# Mutating a nanobody against a Chloroflexota Smr domain-containing protein

The starting design was a 126-residue nanobody, modelled against the helices and an adjoining loop of an Smr domain-containing protein from Chloroflexota. All structures here were predicted, and the binding outcomes were computed from them rather than measured.

Target sequence: MYDNGRGQADELRLRHLTVDEALPLLDRFLHDAYVDGLTHARIIHGKGTGTLRETVRRELKKHPLVKSFRPGQNREGGEGVTVVEFTES

Starting design: EVQLVESGGGLVQPGGSLRLSCAASGFDISTTYMYWVRQAPGKGLEWVATISPYFGNPYYVDSVKGRFTISRDNAKKSLYLQMNSLRAEDTAVYYCARVPAEEPPSPQTNDNKQYRGQGTLVTVSS

Here is the predicted structure of the unmutated complex.
């Protein structure tokens, strides 16, 4: 579903997806990451026109397991990435 | 006004079943995340299950997978939690909840609580 063959359980790649494709994947990924015990995760949406980025952030604002989120720092992938912090409970 | 009212709790033996209901009013439950949390005696809140607005996909904490089922009935504006194969560690007050659509998530949202009902007590004891 998300790019997680041998990759990172803490990362979801949404580049080149439409909004309709991305939002269900984001929802599943967030629940899976929380259940796996992660405290943080990275959402790779790219810069582009900003449409996917803004859509992702709007969804994060209303997701029950998300405590906070921020843009990635340089070593985290910069403006094309959003870093999510999960709630404790 | 937004209201959530839980019901269906009670005393049950290990291995038993209960069905919790949550009557919702003042918002459209079909377009929001709805979820159950629980609070065991002396513990904090624990997320139990979510039903997603995307195709009604359900999600569960590992300790209840295969035993609990979350569902909703949009026409009755109700959320349900079917609890089977109950164990002593499931003893808790159960709350249905939603994230307020107009409040952003933040580390310092102490005054911006989830909308939750008053809860329903489930006691699993022999």
């Amino acid at each position: 579903m998300y790019d997680n063959g041998r990759g990172q359980a803490d990362e979801l790649r949404l580049r080149h997806l439409t909004v309709d494709e991305a939002l269900p994947l984001l929802d599943r990924f967030l629940h899976d990451a929380y259940v796996d015990g992660l405290t943080h995760a990275r959402i790779i949406h790219g810069k582009g026109t900003g449409t996917l980025r803004e859509t992702v952030r709007r969804e994060l604002k209303k997701h029950p397991l998300v405590k906070s989120f921020r843009p990635g720092q340089n070593r985290e992938g910069g403006e094309g990435v959003t870093v999510v912090e999960f709630t404790e409970s | 006004e937004v209201q959530l009212v839980e019901s269906g709790g009670g005393l049950v033996q290990p291995g038993g079943s209960l069905r919790l209901s949550c009557a919702a009013s003042g918002f459209d439950i079909s377009t929001t995340y709805m979820y159950w949390v629980r609070q065991a005696p002396g513990k904090g809140l624990e997320w139990v299950a979510t039903i997603s607005p995307y195709f009604g996909n359900p999600y569960y904490v590992d300790s209840v997978k295969g035993r609990f089922t979350i569902s909703r009935d949009n026409a009755k504006k109700s959320l349900y939690l079917q609890m089977n194969s109950l164990r002593a560690e499931d003893t808790a007050v159960y709350y249905c909840a939603r994230v307020p659509a107009e409040e952003p998530p933040s580390p310092q949202t102490n005054d911006n609580k989830q909308y939750r009902g008053q809860g329903t007590l489930v006691t699993v004891s022999s």

Numbering is sequential along each chain and follows no antibody scheme. The binder's first two binding loops, CDR1 and CDR2, gathered around target Asp27, which formed hydrogen bonds with binder Tyr33, Ser52 and Tyr59. In the binder's framework, Trp47 lay against target His31, Tyr34, Val35 and Leu65, while CDR3 reached target Lys61, Lys62 and Pro64.

Each set of binder mutations was made in, and compared with, the working design, meaning the best one so far.

## p.Tyr33Trp + p.Phe55Gly

Against the target, p.Tyr33Trp + p.Phe55Gly made for a far worse predicted binder. Binder Tyr33 had hydrogen-bonded to target Asp27 and Glu59, and binder Phe55 had rested on target Pro24. The variant could not be placed reliably. Tryptophan is bulkier and lacks the hydroxyl, while glycine removes a ring altogether, so either could have been responsible.

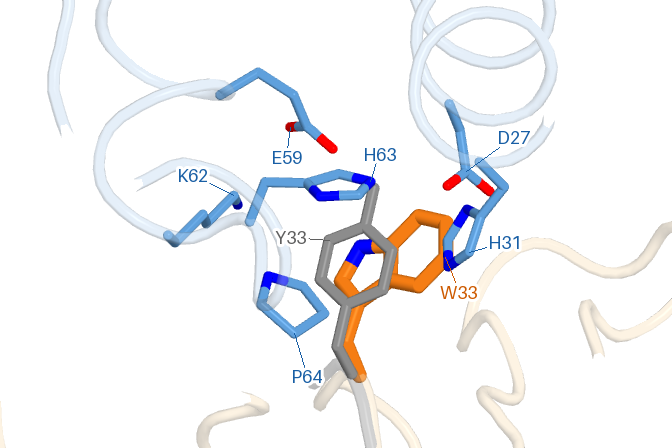
The p.Tyr33Trp mutation laid onto the earlier pose near target Asp27, Glu59 and Pro64, with the old side chain gray, the new one orange and target residues blue. Only one of the repeated predictions is pictured each time, with dashes for its possible hydrogen bonds; only those that persist from model to model count as bonds in the text.

## p.Thr50Leu + p.Ser52Tyr

With p.Thr50Leu + p.Ser52Tyr, the modelled complex seemed far more loosely bound. In CDR2, Thr50 had hydrogen-bonded to target His31, and Ser52 to target Asp27. No dependable pose remained, perhaps because small hydroxyl side chains fit against this helix where larger ones crowd it.

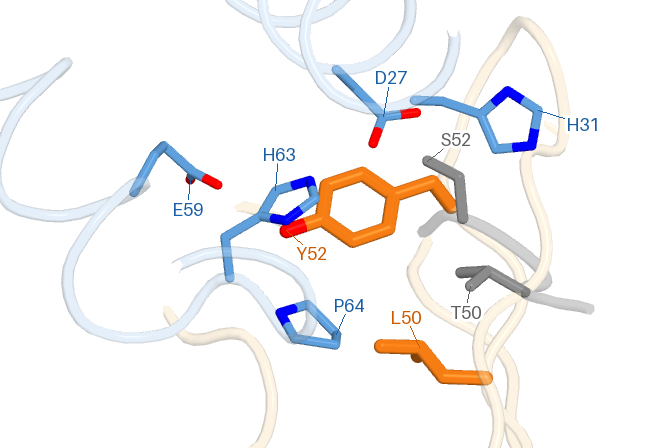
The p.Thr50Leu + p.Ser52Tyr mutations beside target Asp27 and His31.

## p.Pro100Asp + p.Pro105Ala

Put simply, p.Pro100Asp + p.Pro105Ala was predicted to make this binder stick more tightly. CDR3 position 100 had no lasting target contact before or after, and Ala105 lost the proline's faint touch on target Lys61. The contacts did not explain the gain, though removing prolines may have let the loop settle differently. This became the working design.

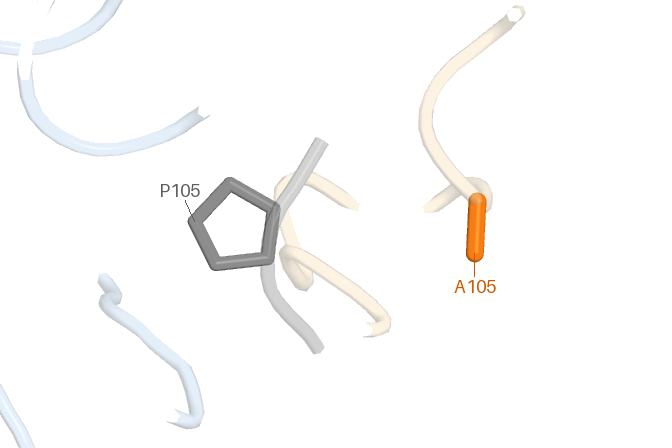
The p.Pro105Ala mutation, with the old binder laid onto the new pose and no target residue close enough to draw.

## p.Tyr54Phe + p.Gln108Ser

For the p.Tyr54Phe + p.Gln108Ser variant, predicted binding was far worse. Binder Tyr54 had lain against target Leu23, Asp27 and Glu59, hydrogen-bonding to the last, whereas binder Gln108 had only grazed target Phe69 and Pro71. The new pose was uncertain. Phenylalanine keeps the ring but cannot donate that bond, a plausible cause.

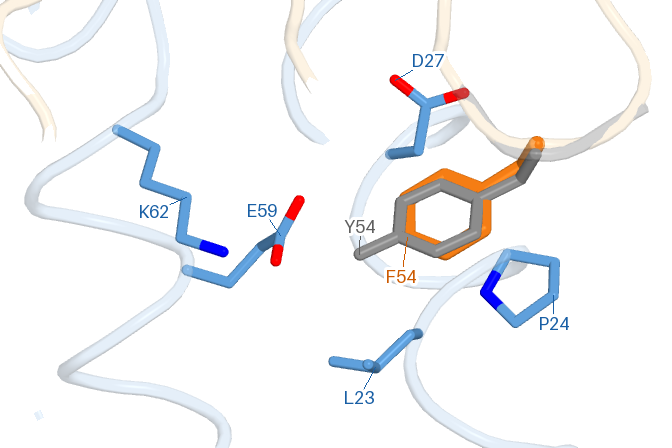
The p.Tyr54Phe mutation near target Leu23, Asp27 and Glu59.

## p.Tyr33Phe + p.Asn57Gln

The pair p.Tyr33Phe + p.Asn57Gln made for a much poorer predicted binder, with no trustworthy placement. Binder Tyr33 had been donating a hydrogen bond to target Glu59, while binder Asn57 merely brushed target Arg28. Losing a hydroxyl beside an acidic side chain seemed the likelier problem.

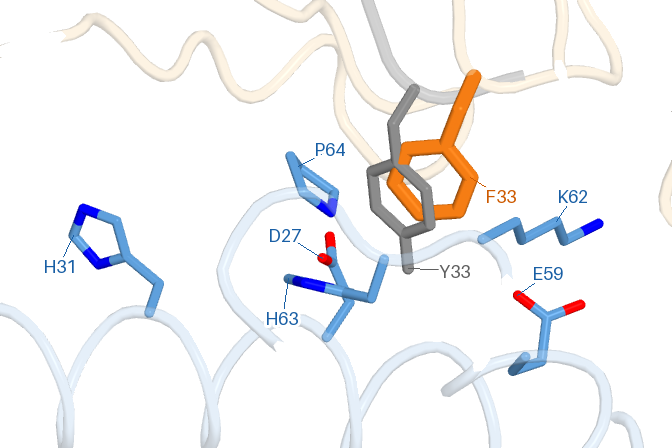
The p.Tyr33Phe mutation among target Asp27, Glu59, His63 and Pro64.

## p.Asn57Gln + p.Asp111Glu

With p.Asn57Gln + p.Asp111Glu, the predicted complex seemed far more tightly bound. Each side chain grew by one carbon and kept its chemistry. Binder Gln57 still only brushed target Arg28, and binder Glu111 skimmed target Ser68 as well as Lys67.

Elsewhere, binder Val99 gained packing against target His63, and binder Asn110 formed a hydrogen bond to the backbone of target Phe69. A better-seated CDR3 may explain the gain, although neither mutation could be credited alone. Both were carried forward.

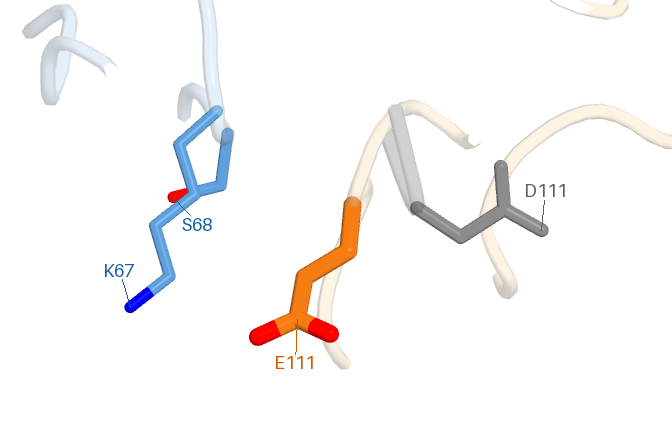
The p.Asp111Glu mutation beside target Lys67 and Ser68.

## p.Ser52Phe + p.Tyr59Thr

The p.Ser52Phe + p.Tyr59Thr design was expected to stick far less tightly, and it found no reliable pose. Phenylalanine could not replace the hydrogen bond from binder Ser52 to target Asp27. Threonine was probably too short to cover target Asp27, Arg28 and His31 as binder Tyr59 had.

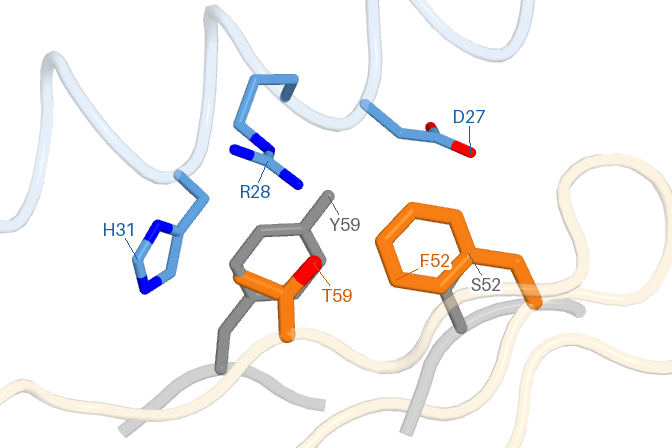
The p.Ser52Phe + p.Tyr59Thr mutations facing target Asp27, Arg28 and His31.

## p.Tyr54Phe + p.Tyr59Leu

For p.Tyr54Phe + p.Tyr59Leu, the interface was computed to bind far worse, and its geometry was unresolved. Binder position 54 again lost its donor for target Glu59, while leucine replaced the flat ring lying along target Arg28 and His31. Hydrophobic bulk alone may be a poor match for this charged surface.

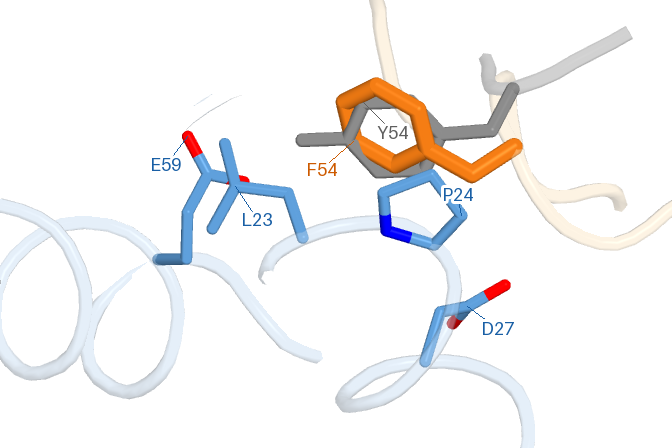
The p.Tyr54Phe mutation with target Leu23, Pro24, Asp27 and Glu59.

## p.Tyr33Lys + p.Val99Asp

Against the target, p.Tyr33Lys + p.Val99Asp gave a far weaker predicted binder with no convincing pose. The charges looked complementary, since binder Tyr33 had faced target Asp27 and Glu59, and binder Val99 had touched target Lys62 and His63. However, charged groups are costly to remove from water, and these probably could not replace the lost packing.

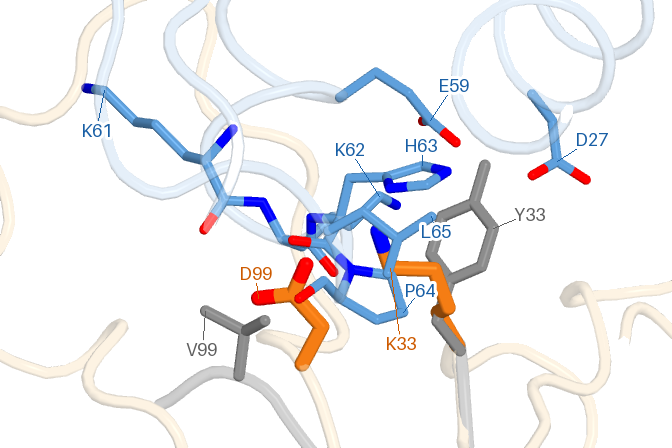
The p.Tyr33Lys + p.Val99Asp mutations laid onto the earlier pose near target Asp27, Glu59 and Lys62.

## p.Tyr33Gln + p.Tyr54Val

With p.Tyr33Gln + p.Tyr54Val, the modelled complex seemed much looser, and its arrangement was uncertain. Both binder tyrosines had combined ring packing with a hydrogen bond to target Glu59. Glutamine offers a donor without a ring and valine offers neither, which may have left this patch poorly covered.

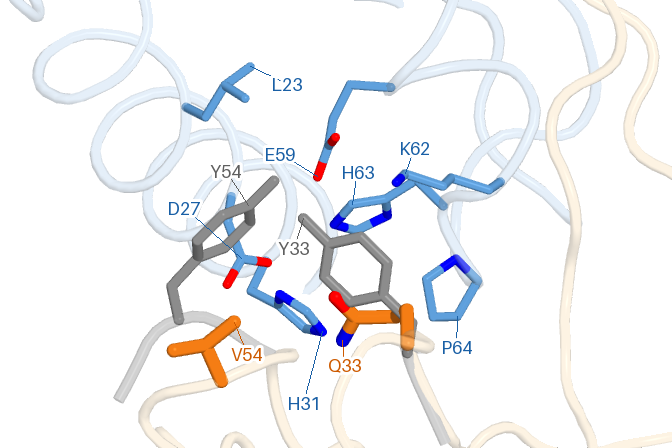
The p.Tyr33Gln + p.Tyr54Val mutations laid onto the earlier pose near target Leu23, Glu59 and Pro64.

## p.Tyr54Ile + p.Asn110Glu

In short, p.Tyr54Ile + p.Asn110Glu was predicted to make the binder stick far less tightly. No clear pose emerged. Isoleucine could not reproduce the tyrosine's bond to target Glu59, and glutamate lacked the amide with which binder Asn110 had engaged the backbone of target Phe69. Either loss might have sufficed.

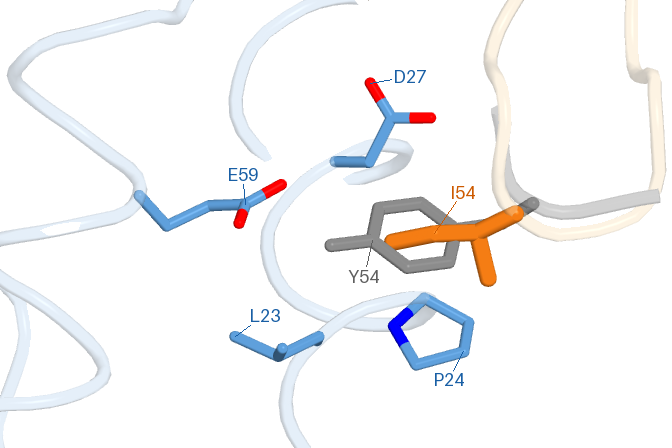
The p.Tyr54Ile mutation laid onto the earlier pose beside target Leu23, Asp27 and Glu59.

## p.Tyr54Gly + p.Asn112Asp

For the p.Tyr54Gly + p.Asn112Asp variant, the modelled interface bound far worse. Binder Asn112 had hydrogen-bonded to the backbone of target Leu60 and Val66, and paired its own backbone with target Lys67. Aspartate's side chain cannot donate to backbone carbonyls, and glycine has nothing to reach target Glu59.

Neither new residue kept a steady contact, and the binder shifted. Its Tyr33 gained a bond to target Asp27, but Val99 left target His63 and Asn110 left target Phe69, suggesting wider disruption of CDR3.

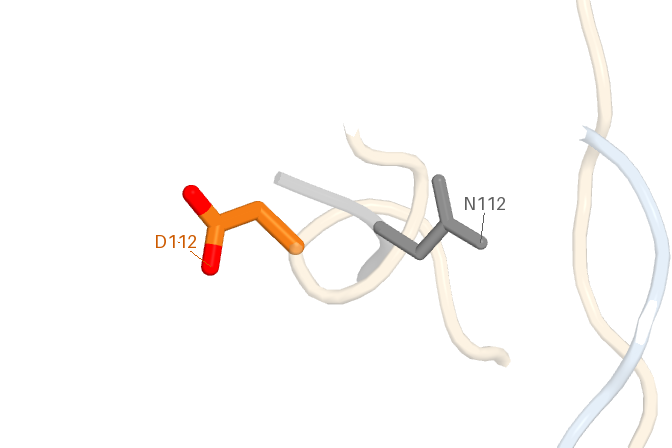
The p.Asn112Asp mutation, with the old binder laid onto the new pose and no target residue near enough to show.

## p.Ser52Arg + p.Asn110Trp

The combination p.Ser52Arg + p.Asn110Trp made for a far worse predicted binder that could not be positioned with confidence. Arginine might in principle pair with target Asp27, but probably needed more room than serine. Tryptophan likewise put a large ring where a compact amide had met the backbone of target Phe69.

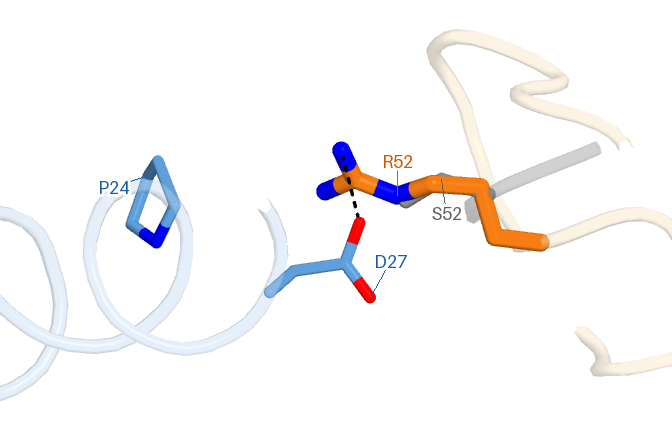
The p.Ser52Arg mutation near target Pro24 and Asp27.

## p.Tyr54Ile + p.Pro104Gly

With p.Tyr54Ile + p.Pro104Gly, the computed complex seemed far more loosely bound and had no settled pose. Binder Pro104 had no lasting contact in the working design, so suspicion fell on losing the Tyr54 ring and its bond to target Glu59. Glycine could also have made CDR3 too flexible.

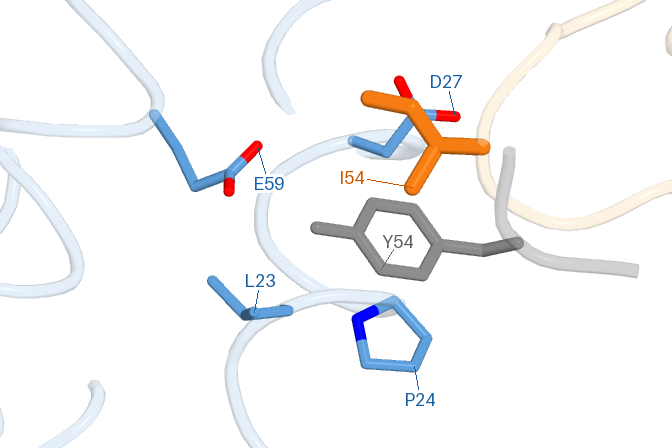
The p.Tyr54Ile mutation facing target Leu23, Pro24, Asp27 and Glu59.

## p.Tyr35Ile + p.Tyr54Trp

Put simply, p.Tyr35Ile + p.Tyr54Trp was predicted to make the binder stick more tightly. In CDR1, Ile35 rested on target Pro64 as tyrosine had. Binder Trp54 kept the packing against target Leu23, Pro24, Asp27 and Glu59, along with the hydrogen bond to Glu59. Unlike the earlier replacements there, tryptophan offers both a ring and a donor, which may explain its fit.

Binder Val99 gained contact with target Pro64, and binder Asn112 bonded to the backbone of target His63, although binder Asn110 lost its side-chain bond to target Phe69. The two mutations, whose effects were not separated, joined the working design.

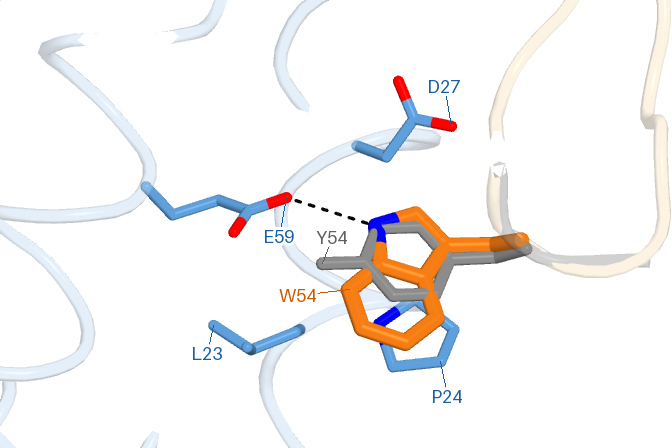
The p.Tyr54Trp mutation beside target Leu23, Pro24, Asp27 and Glu59.

## p.Tyr59His + p.Asn112Asp

For p.Tyr59His + p.Asn112Asp, the interface was predicted to bind worse. Binder His59 kept the hydrogen bond to target Asp27 and the contacts with Arg28 and His31, but no longer packed against Asp27. Binder Asp112 lost the asparagine's hold on the target backbone, the pose moved, and binder Val99 parted from target His63. The missing amide again seemed a likely contributor.

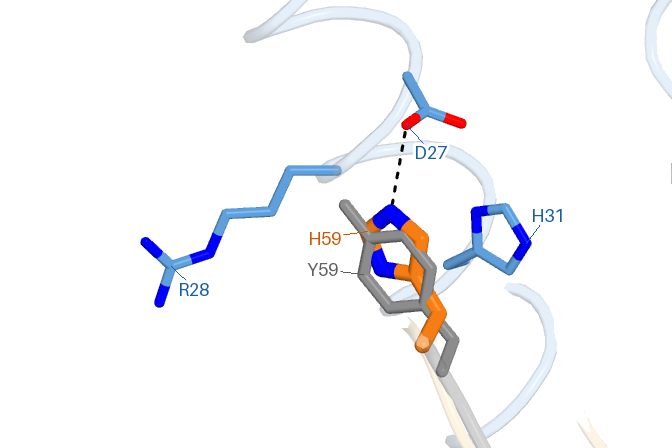
The p.Tyr59His mutation alongside target Asp27, Arg28 and His31.

## p.Phe55Gly + p.Val99Gly

Against the target, p.Phe55Gly + p.Val99Gly made for a much worse predicted binder, without a dependable pose. Binder Phe55 had only grazed target Pro24, but binder Val99 had sat against target Lys62, His63 and Pro64. The glycines probably removed useful packing and may have loosened both loops.

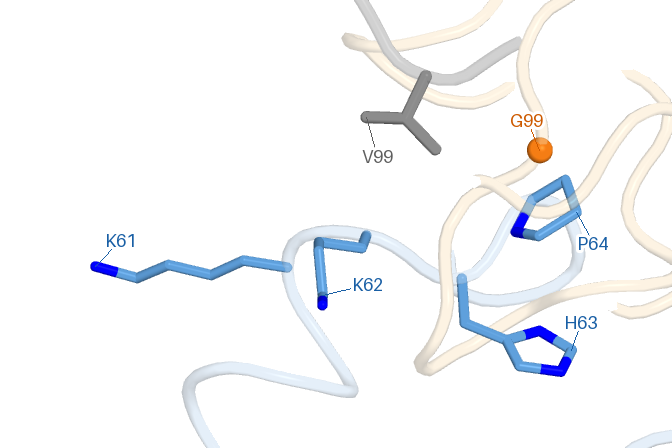
The p.Val99Gly mutation laid onto the earlier pose near target Lys62, His63 and Pro64.

## p.Tyr33Phe + p.Tyr59Ile

With p.Tyr33Phe + p.Tyr59Ile, the predicted complex seemed far more loosely bound, and no reliable placement emerged. Binder Tyr33 had hydrogen-bonded to target Glu59, and binder Tyr59 to target Asp27. Neither replacement has a hydroxyl, so both acids presumably lost a partner.

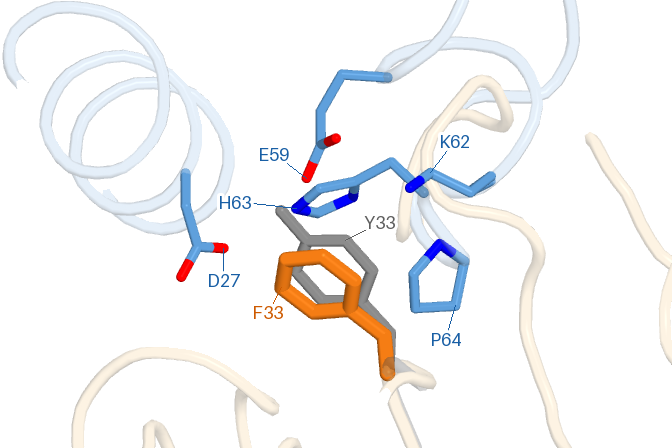
The p.Tyr33Phe mutation near target Asp27, Glu59 and Pro64.

## The final design

The best design overall carried p.Tyr35Ile + p.Tyr54Trp + p.Asn57Gln + p.Pro100Asp + p.Pro105Ala + p.Asp111Glu. It was predicted to bind far better than the start, with a confidently modelled interface.

Final sequence: EVQLVESGGGLVQPGGSLRLSCAASGFDISTTYMIWVRQAPGKGLEWVATISPWFGQPYYVDSVKGRFTISRDNAKKSLYLQMNSLRAEDTAVYYCARVDAEEPASPQTNENKQYRGQGTLVTVSS

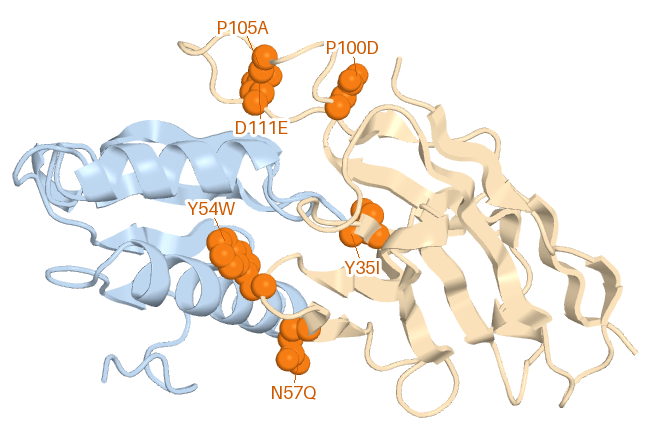
The whole final complex, with the target pale blue, the binder pale orange and side chains that differ from the start as orange spheres.

## What this target wants from a binder

The predictions favored hydrogen-bond donors around the target's acidic Asp27 and Glu59, carried on aromatic rings at binder Tyr33, Trp54 and Tyr59. Close to target Asp27 and His31, they favored the small hydroxyl side chains of binder Ser52 and Thr50. Nonpolar packing came from binder Ile35 and Val99 at target Pro64, and from binder Trp47, which was never varied.

In CDR3, the favored design engaged the target's backbone through the Asn112 amide and the Asn110 main chain, with Glu111 against target Ser68 and no proline at binder positions 100 and 105.

Because mutations came in pairs, these preferences remain inferences. Taken together, the predictions argued against stripping donors from the aromatic positions, adding bulk at 50, 52 or 110, placing acids at 99, 110 or 112, and cutting contact residues down to glycine.